The target was a lipid-binding hydrolase from Flavobacterium, or possibly one domain of it.

Target sequence: MREIYFFMKKYYYLIITAFLLISCTEDVKFNTPAFQGLKNNVFWRAQNYTAYTKTNGDLIIEGGLGVDAVSLKLPSPTPKTYILGVDNLTTASYLNRFTADTPEFATGTNKGSGQIVITEFNAEKMTISGTFRFNAPNTDDKDLENPSVTFTEGVFYKIPYTPTANF

The site combined a largely hydrophobic helix near the target's N terminus, the loop after it, and a face of strands bearing both aromatic and polar side chains. The binder was a three-helix minibinder of 65 residues.

Starting design: SMEEMMRQFAQFLRDVINGENEASEEQKVEARMILLQMEQFDQSGVTFSEIQQMVAELFLEVANQ

Co-folded model of the target and the binder:
Amino acid sequence: MREIYFFMKKYYYLIITAFLLISCTEDVKFNTPAFQGLKNNVFWRAQNYTAYTKTNGDLIIEGGLGVDAVSLKLPSPTPKTYILGVDNLTTASYLNRFTADTPEFATGTNKGSGQIVITEFNAEKMTISGTFRFNAPNTDDKDLENPSVTFTEGVFYKIPYTPTANF
Amino acid sequence: SMEEMMRQFAQFLRDVINGENEASEEQKVEARMILLQMEQFDQSGVTFSEIQQMVAELFLEVANQ
């Protein structure tokens, strides 16, 4: 007993909590699906999620929070790192639809920076997971008060996706 | 205490992310998700009970593989 106590000391509270959960836990996960990160260092978590693939292989992963949306576009769902700010095939954007002056921030060829990592594309469960981070300039270069947006610590986790017909 | 529990939970999540515990890439993404919510506790809206359950369930998944 002392050896178990000594050996297990690092995660003592977790072991106790897990033992209690074994007794009473149903197979229910909180926080899935998830699309979240830090928008300009402020926690941001989408309440609406969509992901779909086109017949040409393009993948769109989008998360919305009220009038705000983050949209990730990739040329394929293949698990790997995709670099932002170098082309228009892999892009990230943030849009606020509150007013008619809808500010939009987008990466593209020689605009912005960052990456999107797909860690799993699960064809059986029809889900996609990964991470993202980006800096994107305002598409309106006259808006000097809001020159760019930065997302860090971005994750998308078990987002359901639907193949989209070529229409 | 709650602070001690949260510190231990965060340590476990960091250990998963950093490869100190054997974990799948999906489990690492899940760990990142939970850790951010814990670090941003006031803004994320997550409850302590939800954190306990998410972290304990991840711990069991990692331990059973």

Binder helix 1 lay against the target helix around K10, Y11, Y13 and L14. Helix 2 and the following loop crossed the target strands near Q36, F43, E120 and Y157, while helix 3 reached from target F30 back to L14. All structures and binding outcomes here, however believable, were computed rather than measured. Each mutant was made from, and compared with, the working design, meaning the best design up to that point.

The first mutant was F9Y+Q37E. Binder F9, in helix 1, had packed against target Y13 and L14, while Q37, in helix 2, had hydrogen-bonded to target N31 and Q36 and rested on F43. Predicted binding was much weaker, and the starting design was kept. The mutant could not be placed reliably on the target, so its contacts were unknown. Burying a new hydroxyl or replacing an amide with a charge could each have been costly.

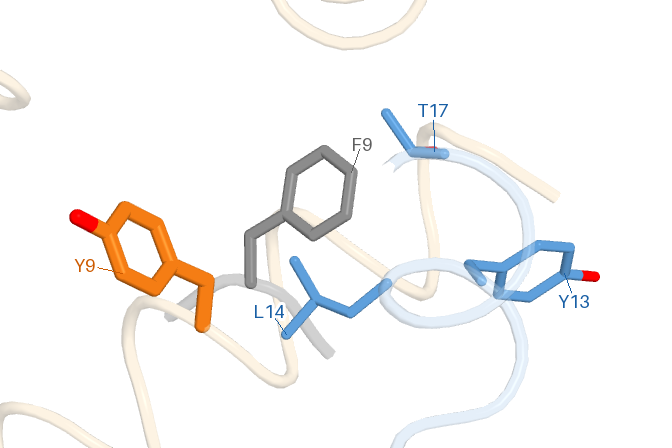
F9Y overlaid on the earlier pose, with the old side chain in gray, the new one in orange, and target Y13, L14 and T17 in blue. Here and below, any dashes link polar atoms that lie close in one sampled model; the discussion ignores those that don't recur across predictions.

D15E+L36Y lengthened an acid in helix 1 and enlarged a hydrophobic residue in helix 2. Binder D15 had formed a salt bridge with target K10 and a hydrogen bond with Y11, and binder L36 had sat among target G37, L38, F43 and E153. The pair was predicted to destabilize the complex severely and was dropped. No trustworthy pose emerged. Tyrosine may have been too bulky, or glutamate too long to preserve the polar contacts.

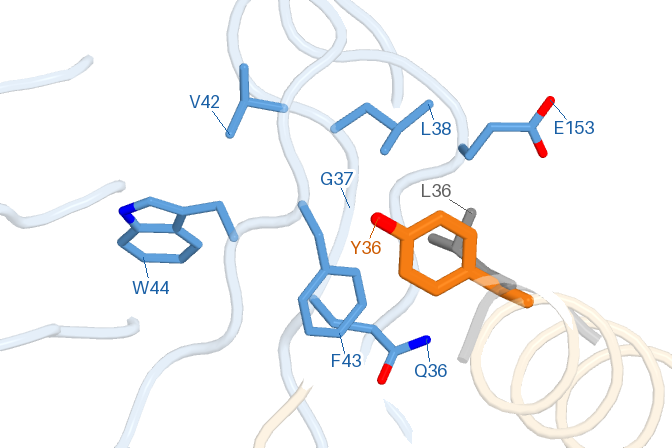
L36Y overlaid on the earlier pose, near target G37, L38, F43 and E153.

F59I replaced a helix 3 ring that had lain against target Y11, L14 and I15. The modelled interaction got stronger, and this mutant became the working design. I59 only grazed target L14, I15 and A18. Binder Q8 also lost hydrogen bonds to the backbone of target Y12 and L14, and binder V55 lost contact with target L14. These thinner contacts did not explain the gain.

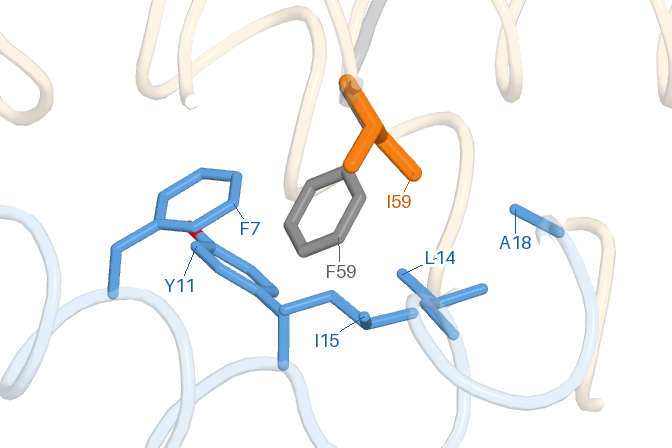
F59I beside target Y11, L14, I15 and A18.

A56V+L60I put beta-branched side chains into helix 3, where A56 had been just within reach of target A18 and L60 had leaned on target F19 and I22. Predicted binding was about the same, and neither mutation was kept. V56 sat more fully against target A18, whereas I60 only brushed target I22, so a small gain in packing may have offset a small loss.

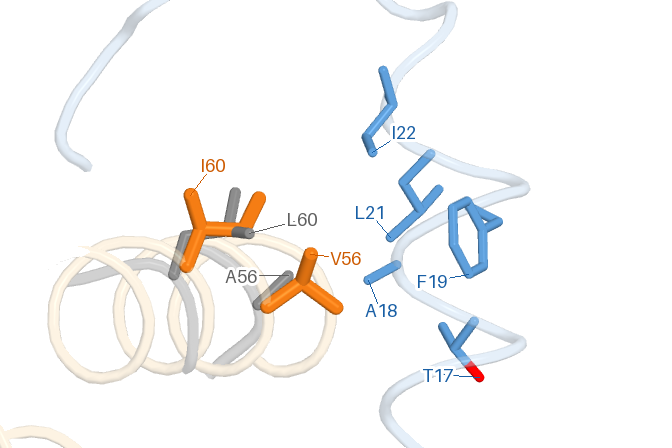
A56V and L60I with target T17, A18, F19, L21 and I22.

N21V changed a residue in the loop after binder helix 1 that had made only glancing contact with target Y11. It was predicted to stabilize the complex and was carried forward. V21 now packed against that tyrosine. The likely reason was that valine's methyl groups offered the aromatic ring a better nonpolar partner than an amide, which is costly to remove from water.

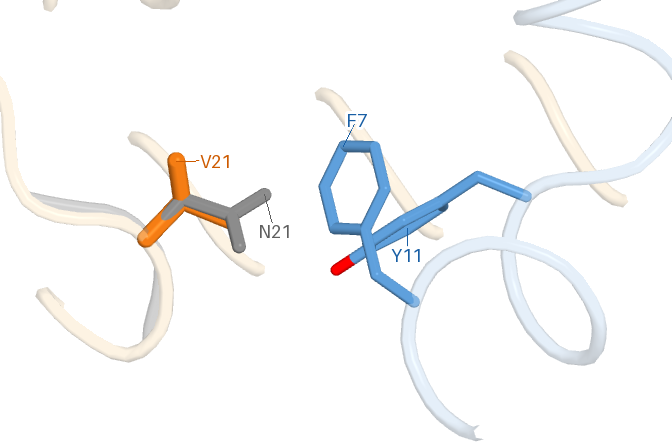
N21V near target F7 and Y11.

S44I altered the loop after binder helix 2, where serine had rested against target F43. The modelled interaction got much weaker, so serine stayed. I44 still touched target F43, and binder A56 and I59 gained packing with target I22 and I15 respectively, but binder Q40 came away from target L38. A larger side chain may have distorted the loop at its neighbor's expense.

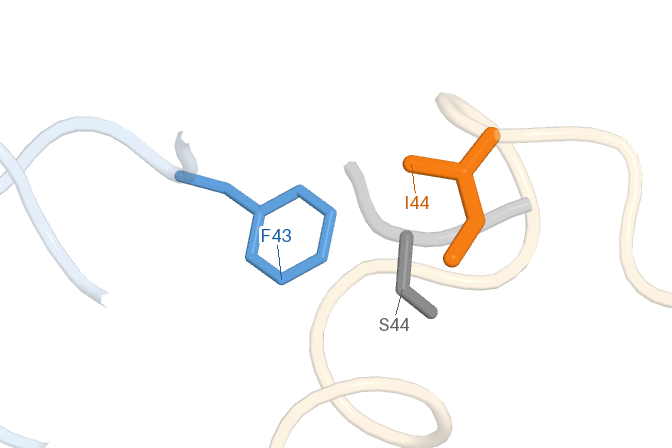
S44I next to target F43.

Q8W+E50F introduced aromatic rings into helices 1 and 3. Binder Q8 had been lying against target Y13, and binder E50 against target F30. Predicted binding hardly changed, and the working design was retained. In a shifted pose, W8 hydrogen-bonded to target Y12 and packed with Y12, Y13 and I16, while F50 met target E26, V28 and N31. Binder F9 and F12 left target L14 and Y11, and the salt bridge from binder D15 to target K10 broke. The new contacts apparently just made up for the old.

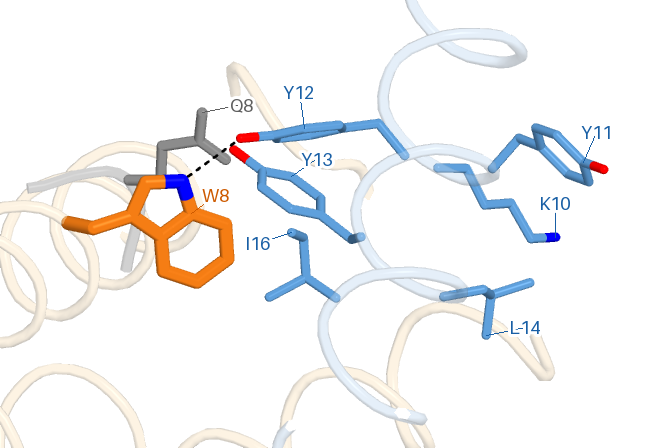
Q8W among target K10, Y11, Y12, Y13, L14 and I16.

Q8E+E26L added an acid to helix 1 and removed one from helix 2. Binder Q8 had touched target Y13. Binder E26 had hydrogen-bonded to target S129 and packed against Y157 and E120, close to the latter's negative charge. Predicted binding was stronger, and both mutations entered the working design. E8 hydrogen-bonded to target Y12, and L26 kept the packing with target E120 and Y157. The pose moved, with binder D15 now pairing with target K9 instead of K10. Relief of charge repulsion was a plausible cause, although neither mutation was tested alone.

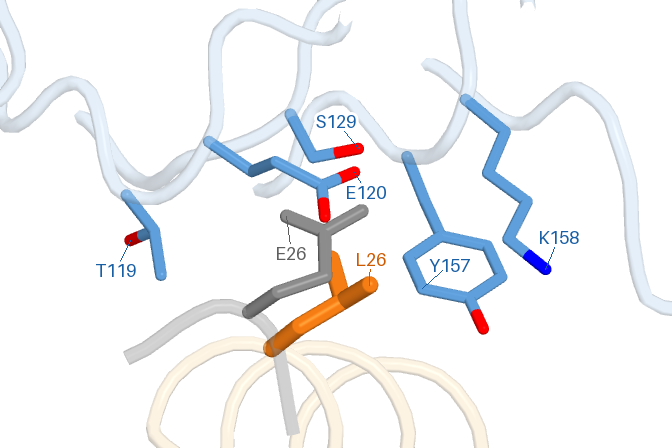
E26L with target T119, E120, S129, Y157 and K158.

In M33Y+L60N, the helix 2 methionine had lain across target A34, Q36 and Y157, with a backbone hydrogen bond to Q36, and the helix 3 leucine had touched target T17. The mutant was predicted to destabilize the complex greatly and was set aside. Y33 gained a hydrogen bond to the backbone of target N31 but left Y157, and N60 found no lasting partner. Binder Q37 also lost its bond to target Q36. Either a rigid ring replacing flexible methionine or the loss of a hydrophobic leucine could have been responsible.

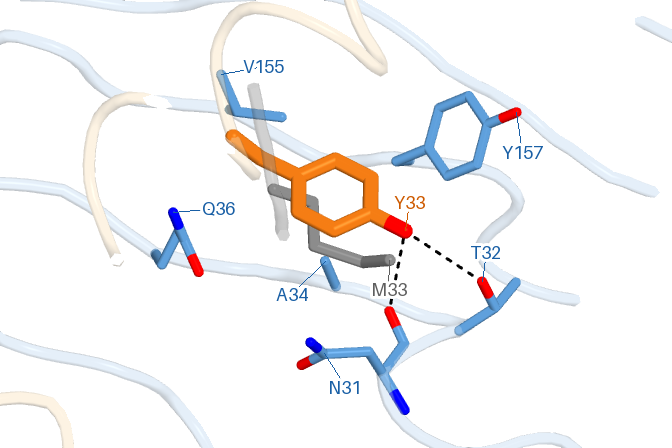
M33Y near target N31, A34, Q36 and Y157.

L26H put a polar ring where binder leucine had packed with target E120 and Y157. The modelled interaction became far weaker, and leucine was kept. H26 hydrogen-bonded to both target residues and also touched K158, but the pose shifted and helix 1 exchanged contacts. The new hydrogen bonds perhaps failed to repay the cost of stripping water from the polar groups.

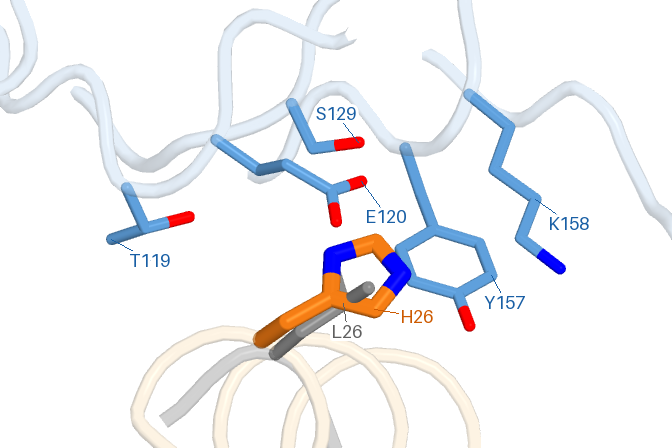
L26H beside target E120, S129, Y157 and K158.

A63N lay near the end of helix 3, where alanine had touched target K10 and L14 and made a backbone hydrogen bond to K10. Predicted binding stayed roughly level, and the mutation was not adopted. N63 rested against target F7 instead, suggesting that this end of the helix could change partners at little cost.

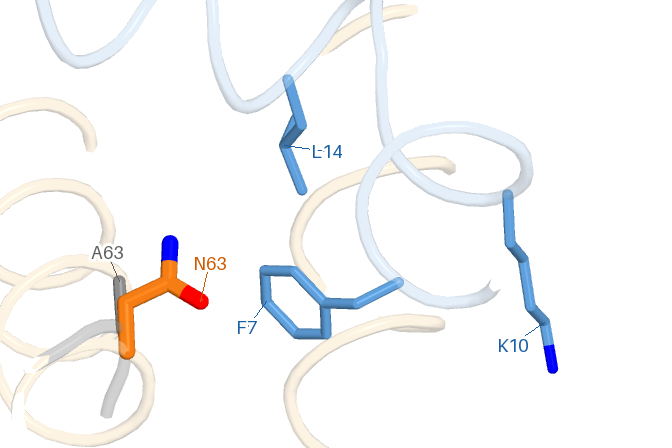
A63N with target F7, K10 and L14.

L36Q+M54R made two hydrophobic positions polar. Binder L36 had nestled among target G37, L38, F43 and E153, and M54, in helix 3, had touched target N31. The modelled interaction was essentially unchanged, so the working design stood. In a shifted pose, the new glutamine hydrogen-bonded to target Q36 and the backbone of E153. R54 bonded to the backbone of target V28 but approached the like charge of K29. Polar contacts may have compensated for lost packing.

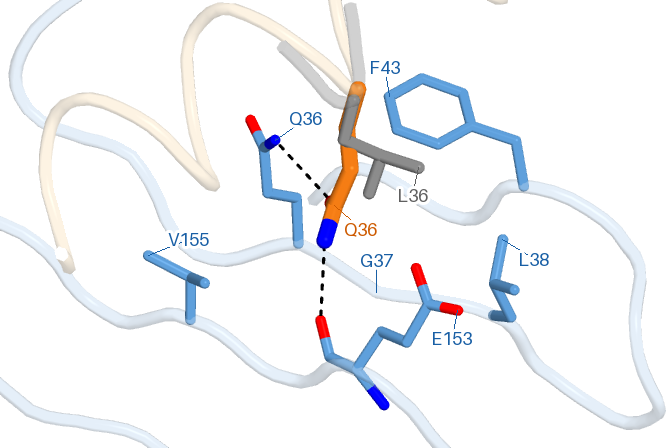
L36Q among target Q36, G37, L38, F43 and E153.

R14K exchanged one positive residue for another at a helix 1 position that had no persistent contact with the target. It was predicted to leave the complex about as stable as before, and arginine remained. Lysine did not engage the target either, which probably explained the indifference.

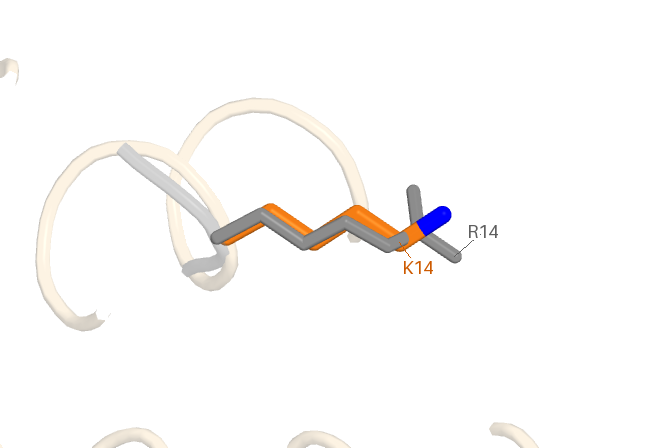
R14K, with no target residue near enough to be drawn.

Q37H replaced the helix 2 amide that had been hydrogen-bonding to target Q36. Predicted binding was far weaker, and the mutant was discarded. H37 still bonded to target Q36 and added a hydrogen bond and packing with R45, so the contacts alone did not account for the loss. Glutamine's reach and flexibility may have mattered.

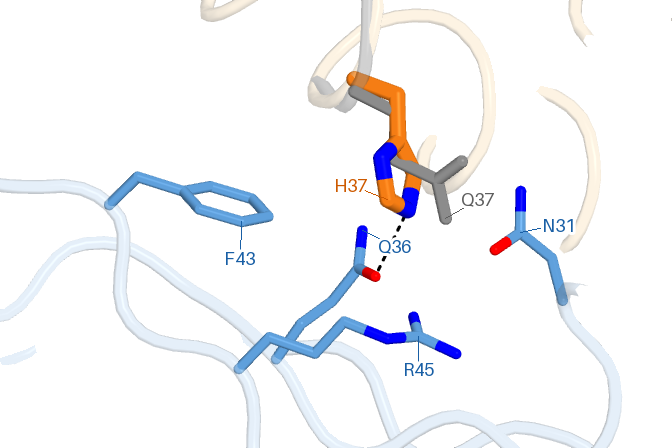
Q37H near target N31, Q36, F43 and R45.

Q37S+E50P shortened that same partner of target Q36 and placed proline early in helix 3, where E50 had lightly touched target V28 and F30. The modelled interaction got much weaker, and neither change was kept. S37 preserved the hydrogen bond and P50 packed against target V28, but binder L36 lost target E153. Serine may have been too short to maintain the local fit, or proline may have disturbed its helix.

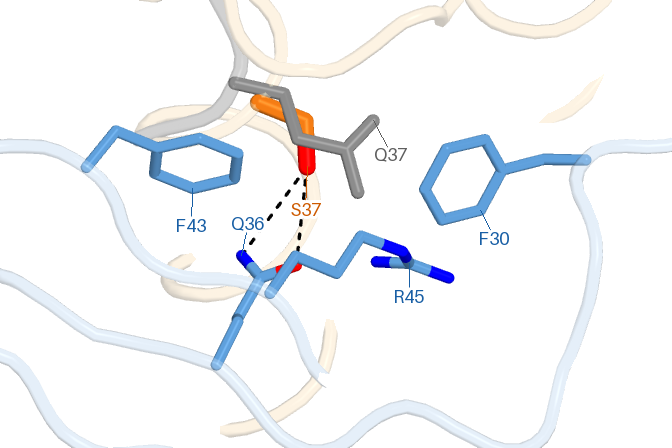
Q37S with target F30, Q36, F43 and R45.

S44L placed leucine at the binder loop position where serine had contacted target F43. It was predicted to destabilize the complex markedly, and serine was retained. L44 still met target F43, but binder L36 and Q40 lost target E153 and L38 respectively. Isoleucine had cost the same Q40 contact, supporting the inference that bulk here pried neighboring residues off the target.

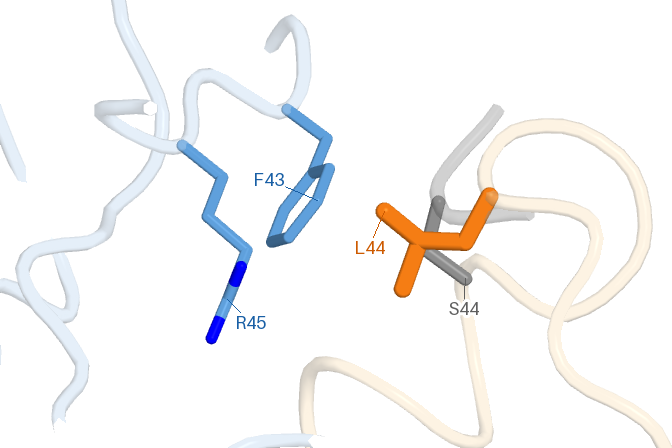
S44L beside target F43 and R45.

I59Y+A63V enlarged two helix 3 residues. Binder I59 had been packing with target Y13 and L14, while A63 had touched target K10 and L14, its backbone bonding to K10. Predicted binding was stronger, and the mutant became the working design. Y59 lay against target L14, I15 and A18, and V63 just reached target F7. The pose shifted, bringing binder E4 and M5 onto target Y13. Fuller packing along the target helix may have helped, but the two mutations were not separated, and the earlier gain from removing phenylalanine argued against a simple preference for rings.

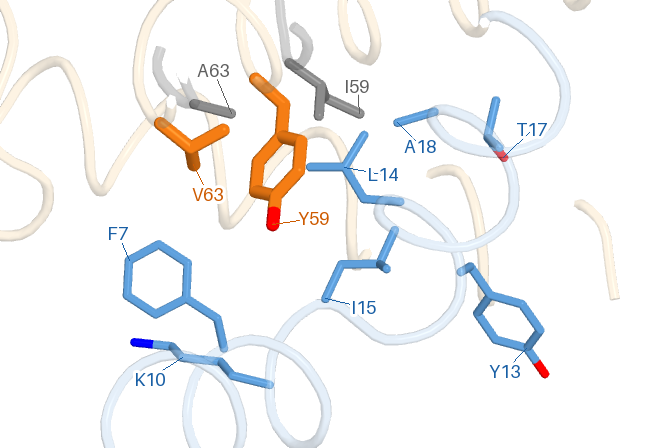
I59Y and A63V with target F7, K10, L14, I15 and A18.

This last working design was the best overall. It differed from the start by Q8E+N21V+E26L+F59Y+A63V, its predicted binding was much stronger, and its interface was modelled with confidence.

Final design: SMEEMMREFAQFLRDVINGEVEASELQKVEARMILLQMEQFDQSGVTFSEIQQMVAELYLEVVNQ

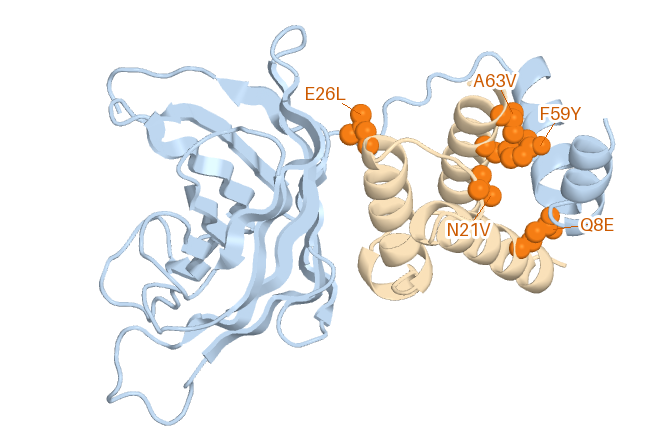
The final complex, with the target in pale blue, the binder in pale orange and the side chains that differ from the start as orange spheres.

Along the target helix, the predictions favored hydrophobic packing edged with polar contacts. In the best model, binder F9, F12, V55 and Y59 gathered around target L14, and binder A56 and L60 covered target A18. Binder E8 accepted hydrogen bonds from the backbone of target Y12, Y13 and L14, and binder D15 paired with target K10. Valine at binder position 21, against target Y11, was favored on its own. At position 59, isoleucine outranked phenylalanine, and tyrosine together with V63 ranked higher still.

On the target strands, the predictions favored leucine at binder position 26 beside target E120, glutamine at 37 facing target Q36, and a small serine at 44 against target F43. Binder V29, M33 and L36 supplied the surrounding packing, and binder E30 hydrogen-bonded to target Y157. The clearest things to avoid were histidine at 26 or 37 and bulky aliphatic residues at 44. An acid at 26 and tyrosine at 9, 33 or 36 were also suspect, though only from paired mutations. Added hydrogen bonds did not by themselves bring stronger predicted binding, and each side chain had to be judged together with the contacts its neighbors kept or lost.